The target is YwsA, an uncharacterized protein from Bacillus subtilis. Its site combines an aromatic-rich N-terminal stretch with charged strands, loops and a helical segment further along the chain.

Target sequence: MDQFEAAYESYKARQTTADQENVPSGKEEIIAVRRNEEDNIIAVKTNTGRELDYPTALSEAKSGKLAHVDVFHKYGRDILRSEPDGIKENNLSELPDF

Starting minibinder, 92 residues: SLLELRRRFPMKPESPSQERMYNFMIGMYDRFLNLFVNMPDEELSLRFVRYFMFDYFYDRLDIFNSKDERFVNELADMMVKDIWDEVMRLRQ

Folding the sequences together gives this model.
Amino acid sequence: MDQFEAAYESYKARQTTADQENVPSGKEEIIAVRRNEEDNIIAVKTNTGRELDYPTALSEAKSGKLAHVDVFHKYGRDILRSEPDGIKENNLSELPDF
Amino acid sequence: SLLELRRRFPMKPESPSQERMYNFMIGMYDRFLNLFVNMPDEELSLRFVRYFMFDYFYDRLDIFNSKDERFVNELADMMVKDIWDEVMRLRQ
Repeated sequence: MDQFEAAYESYKARQTTADQENVPSGKEEIIAVRRNEEDNIIAVKTNTGRELDYPTALSEAKSGKLAHVDVFHKYGRDILRSEPDGIKENNLSELPDF
Repeated sequence: SLLELRRRFPMKPESPSQERMYNFMIGMYDRFLNLFVNMPDEELSLRFVRYFMFDYFYDRLDIFNSKDERFVNELADMMVKDIWDEVMRLRQ
């Protein structure tokens, strides 16, 4: 399959649920992360003082409660990533450790 | 050419895995450009280009630590900006 991988699999089978541009405000922001020795994120800290382990952070991101992140679905796992919004200070990789 | 793309995107991989990611990413430049240049106006936007390219790289690359994620995000961001400017130039 080419034609640029079938236009990237008809852009991921149409990206449909991302149509909602007016997601309610009031989301918490992630201000710090905890990483393991392999440099993988294992927990996040929010601007309201909550500390969420990775599975909880994924669940909250899926529920739309965390700003500037989304959940990328890759076969066999979910990945908490910075939303590709072009605002560099929102990137998880730029956050301090806690 | 690949050499010209390396000059255009002068990031420096710090590991063999980053070198492989780098070569893969810049090697996709022309494919992204050709796709986007030929898209209908009503479907094309900077947001679309950015999400398409980031999603594509996250799908095709194994990004498992913050250092490699930072590398990918920085290079992808540079490529998105460059490709968007080039698409706009070529469609005008």

Every structure and binding effect described here is computed, not measured. Each step changes the reference, meaning the best design so far.

The first step makes R31K, L35M, F52K and K67Y. Binder Arg31, Leu35 and Phe52 surround target Phe4. Arg31 also pairs with target Asp2, Phe52 touches target Ala7, Tyr8 and Tyr11, and binder Lys67's backbone bonds to target Asp39. Is the predicted effect on affinity positive, negative or null? Strongly negative, so the reference stays. The binder can no longer be placed reliably. Putting charged lysine among aromatic rings is a plausible cause, though no change is isolated.

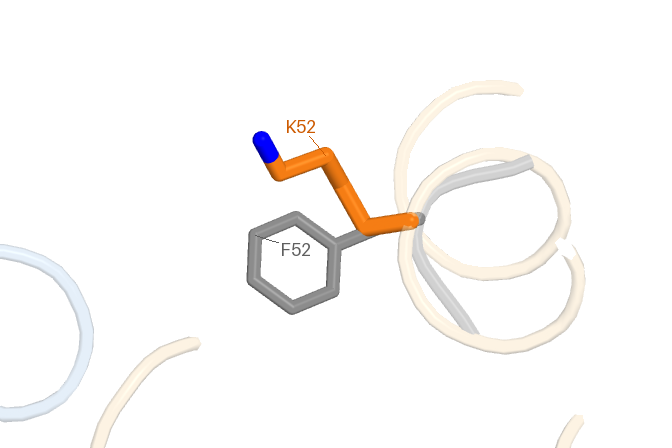
F52K, with the old binder overlaid on the new pose, has the old side chain gray and the new one orange; target residues, blue in close-ups, lie outside drawing range. In every panel, a dashed line is a polar contact in that particular model; the description keeps to bonds found in a majority of the models.

Binder Asp59 touches target Tyr8 and Phe72 and forms a salt bridge with Lys12. Does D59Q favour or disfavour predicted binding? It does neither, and is not kept. Glutamine retains both ring contacts, hydrogen-bonds to target Lys12 and adds a backbone bond to Lys74, suggesting that the negative charge is dispensable.

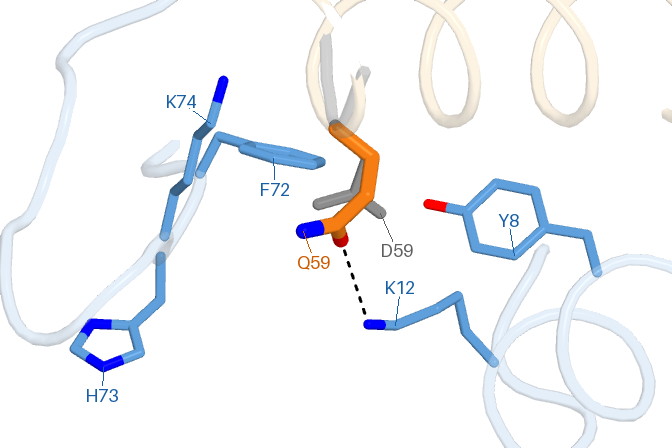
D59Q is shown with target Tyr8, Lys12, Phe72 and Lys74.

Next, D59Q joins F54Y and D77R. Binder Phe54 rests on target Pro84, while binder Asp77, in helix 4, has no steady partner. Is this variant predicted to strengthen or weaken binding? To strengthen it slightly, and all three changes enter the reference. Tyr54 stays on target Pro84, Gln59 keeps its aromatic neighbours, and Arg77 reaches target Gly86. Since D59Q alone is neutral, the gain may involve the other changes.

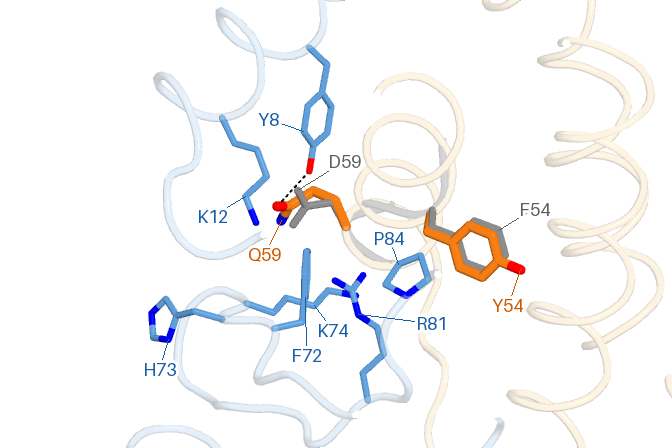
D59Q and F54Y are shown with target Tyr8, Phe72, Lys74 and Pro84.

Binder Tyr51 touches target Ala18 and Pro84, binder Tyr54 shares that proline, and binder Phe64 grazes target Asn40. What would you expect Y51R, Y54F and F64N to do to binding strength? Probably nothing, according to the prediction, so the reference stands. Arg51 forms salt bridges with target Asp70 and Glu83 but approaches positive Arg81. Phe54 keeps the proline contact and Asn64 remains peripheral. Gains and costs may cancel.

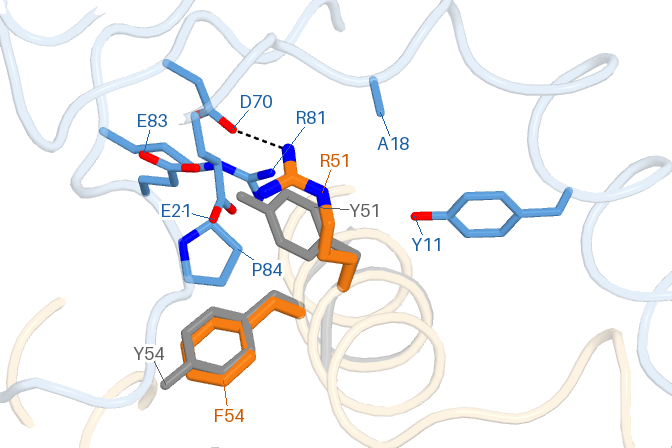
Y51R and Y54F appear with target Asp70, Arg81, Glu83 and Pro84.

In the binder loop after helix 3, Phe64 brushes target Asn40 and Asn65 lies against target Asp39. Do F64L and N65S reduce predicted binding? No, binding holds, and the reference is unchanged. Leu64 makes only glancing contacts and Ser65 still meets target Asp39, so the smaller side chains seem to do much the same job.

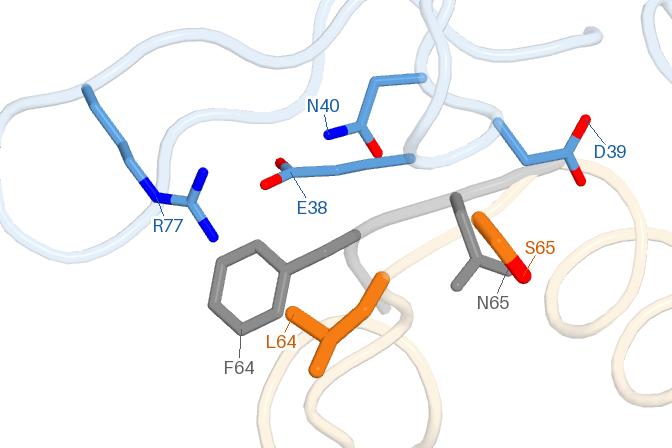
F64L and N65S appear with target Glu38, Asp39 and Asn40.

Now Y51R and F64L come with Y58W and E74D. Binder Tyr51 and Phe64 start with the same neighbours as before, Tyr58 lies against target Phe72 and Arg81, and Glu74 pairs with target Lys88. Is modelled binding tightened or loosened? Tightened, by the look of it, and all four are carried forward.

Arg51 pairs with target Asp70, Trp58 keeps tyrosine's partners, Leu64 stays peripheral, and Asp74 retains the salt bridge. The broader indole ring may cover target Phe72 and Arg81 better. Y51R and F64L have each appeared in neutral combinations, but the credit cannot be assigned.

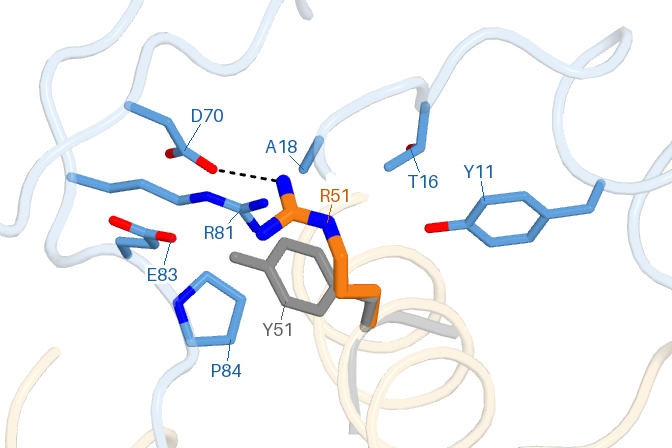
Y51R is shown with target Tyr11, Ala18, Asp70, Arg81 and Pro84.

Binder Phe48 touches target Tyr11, and binder Asn65 touches target Asp39. Is the computed effect of F48Q and N65S on affinity positive, negative or null? Positive, and both join the reference. Gln48 has no lasting partner, Ser65 stays against target Asp39, and binder Asp55 gains contact with target Lys12. These contacts do not readily explain the gain.

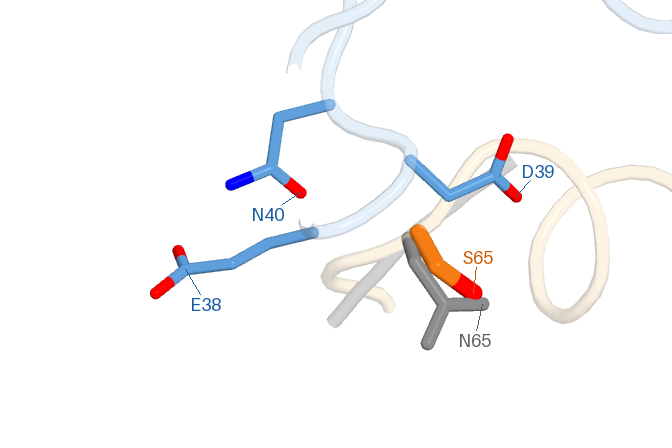
N65S is shown beside target Glu38, Asp39 and Asn40.

Binder Tyr56, in helix 3, nestles among target Phe4, Glu5 and Tyr8, hydrogen-bonding to Glu5. Does Y56N favour or disfavour predicted binding? It strongly disfavours it and is dropped. Asn56 only skims target Phe4, and binder Asp55 loses bonds to target Tyr8 and Tyr11, while binder Leu35, Phe36 and Met39 now meet that Tyr8. The large ring probably both fills this patch and holds its neighbours in register.

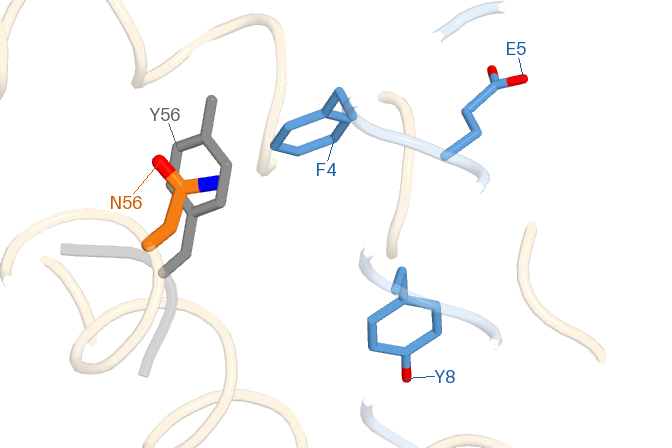
Y56N is shown with target Phe4, Glu5 and Tyr8.

Binder Gln59 contacts target Tyr8 and Lys74, Ser66 bonds to target Arg35 and Asp39, and Arg70 bonds to the target's Ser93 backbone and Glu94. Is the Q59D, S66D and R70K variant predicted to strengthen or weaken binding? To weaken it greatly, so the reference stays.

Asp59 and Asp66 gain salt bridges to target Lys12 and Arg35, respectively. However, Asp66 sits beside negative target Asp39, backbone bonds to that residue disappear, and Lys70 lacks the bond to target Ser93. The new charge pairs apparently cannot make up for this.

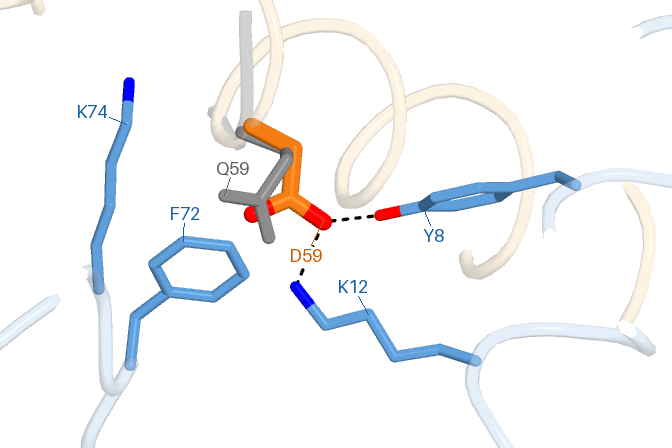
Q59D appears with target Tyr8, Lys12, Phe72 and Lys74.

Binder Arg51 pairs with target Asp70 and Glu83, Gln59 leans on target Tyr8, and binder Arg77 touches target Gly86 and Lys88. What would you expect from R51Y, Q59D and R77D? Probably weaker binding, says the prediction, and none is kept. Tyr51 touches target Ala18 and Asp19 but cannot form the salt bridges, Asp59 pairs with target Lys12, and Asp77 scarcely reaches target Gly86. Losing the arginines' charge and reach may contribute.

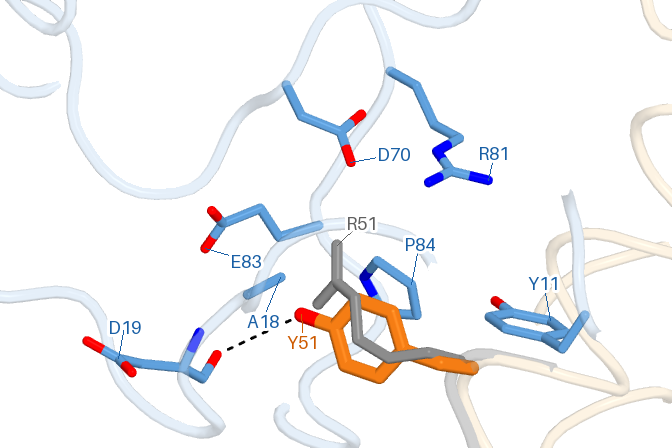
R51Y appears with target Ala18, Asp19, Asp70 and Glu83.

The next step combines R51Y and Q59D, starting from those same contacts, with Q48F, where binder glutamine has no steady partner. Does this reduce predicted binding? Yes, it does, and the reference stands. Phe48 grazes target Tyr11, Tyr51 hydrogen-bonds to target Glu83, and Asp59 again pairs with target Lys12. Binder Arg77 is intact here, so suspicion falls on R51Y, Q59D or both.

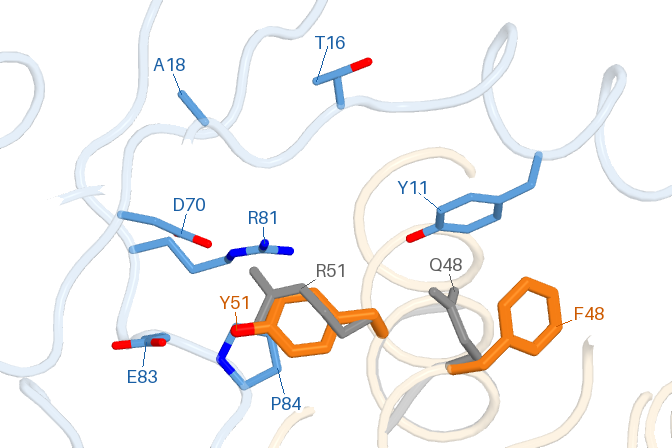
R51Y and Q48F appear with target Tyr11, Asp70, Glu83 and Pro84.

Binder Arg31 contacts target Asp2 and Phe4. Binder Asp55 sits among target Tyr8, Tyr11, Lys12 and Phe72, hydrogen-bonding to Tyr11 and pairing with Arg81. With R31K and D55M, is modelled binding tightened or loosened? Greatly loosened, it seems, and both are discarded. No dependable arrangement of the complex emerges. Methionine cannot reproduce aspartate's polar network, a likely cause, but R31K occurs in both variants that could not be placed and may share responsibility.

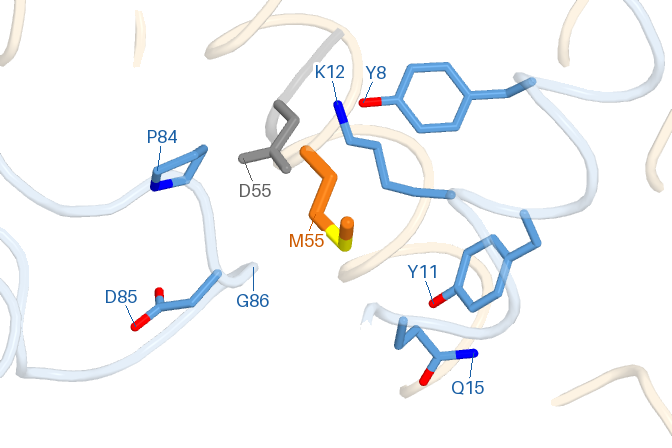
D55M is shown with target Tyr8, Tyr11, Lys12 and Pro84.

Binder Leu64 lightly brushes target Asn40 and Arg77. Is the predicted effect of L64R on affinity positive, negative or null? Positive, and it enters the reference. The contacts do not explain why, since Arg64 lies near the like-charged target Arg77. Perhaps this peripheral loop position suits a long, well-hydrated side chain.

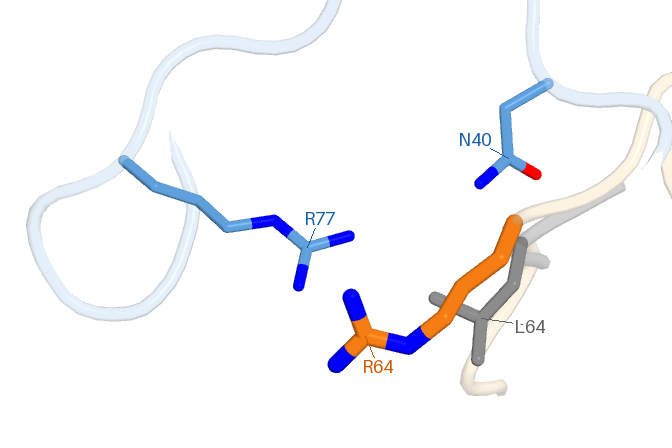
L64R is shown with target Asn40 and Arg77.

Binder Arg51 pairs with target Asp70 and Glu83. Binder Asp62 and Arg64 lie near target Arg77, and binder Asn73 skims target Ser82 and Asn91. Do R51V, D62Y, R64Q and N73T favour or disfavour predicted binding? They disfavour it and are not kept. Val51 touches target Thr17, Tyr62 spreads over target Phe72, Lys74, Tyr75 and Ile79, Gln64 meets target Asn40, and Thr73 bonds to target Asn91. The added contact may not offset the loss of the arginines, including position 51's salt bridges.

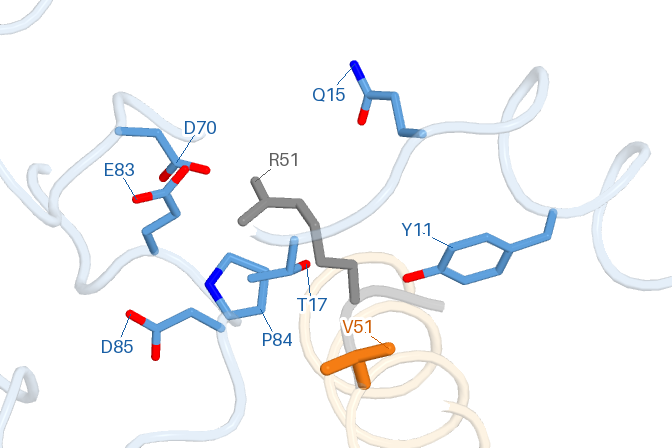
R51V appears with target Tyr11, Thr17, Asp70 and Glu83.

Binder Gln59 bonds through its backbone to target Lys74, Arg64 neighbours target Arg77, and Ser65 touches target Asp39. Is the Q59D, R64L and S65N variant predicted to strengthen or weaken binding? To weaken it greatly, leaving the reference in place. Asp59 regains its bridge to target Lys12, Leu64 grazes target Asn40, and Asn65 stays on target Asp39. Elsewhere, binder Arg47 loses its bridge to target Asp19. Undoing L64R probably contributes, but the local contacts do not explain so large a drop.

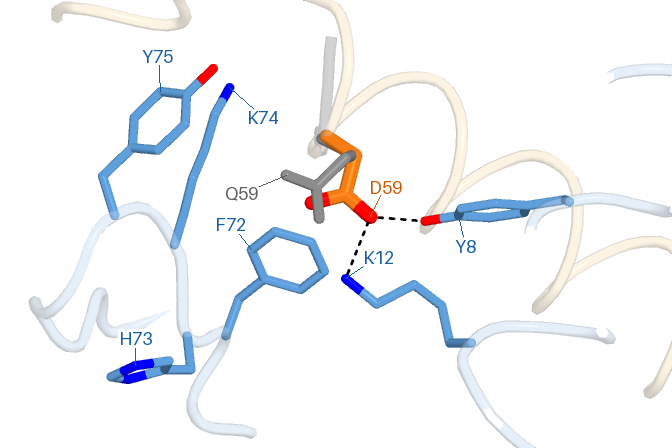
Q59D is shown among target Tyr8, Lys12, Phe72 and Lys74.

The best design overall is the reference reached with L64R, which is predicted to bind far better than the start, with moderate confidence in its interface. It carries F48Q, Y51R, F54Y, Y58W, D59Q, F64R, N65S, E74D and D77R.

Final sequence: SLLELRRRFPMKPESPSQERMYNFMIGMYDRFLNLFVNMPDEELSLRQVRRFMYDYFWQRLDIRSSKDERFVNDLARMMVKDIWDEVMRLRQ

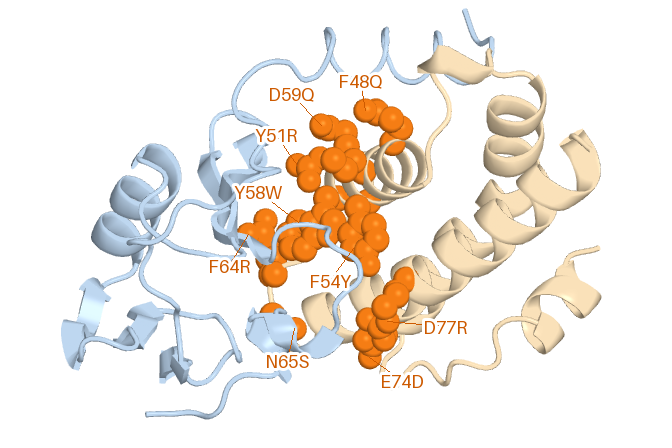
The final complex has the target in pale blue and the binder in pale orange, with side chains that differ from the start as orange spheres.

The predictions favour a binder whose helix 3 carries the interface. Aromatic Phe52 and Tyr56 meet target Phe4 and Tyr8, while Met28, Arg31, Phe32 and Leu35 from helix 2 also enclose that Phe4. Binder Asp55 supplies a short acidic link to target Tyr11 and Arg81. Of these, only the ring at 56 is tested alone.

With evidence from combined changes, the predictions also favour binder arginine at 51 facing target Asp70 and Glu83, aromatic rings at 54 and 58, neutral glutamine at 59 and arginine at 77. Small Ser66 and long Arg70 hold helix 4 through hydrogen bonds to the target backbone. Arginine at binder 64 improves on leucine by itself.

The things to avoid are a small side chain at binder 56 and, less certainly, a charge at 52, a nonpolar residue at 55 or an acid at 66 beside target Asp39. An extra salt bridge or more packing does not by itself promise stronger predicted binding.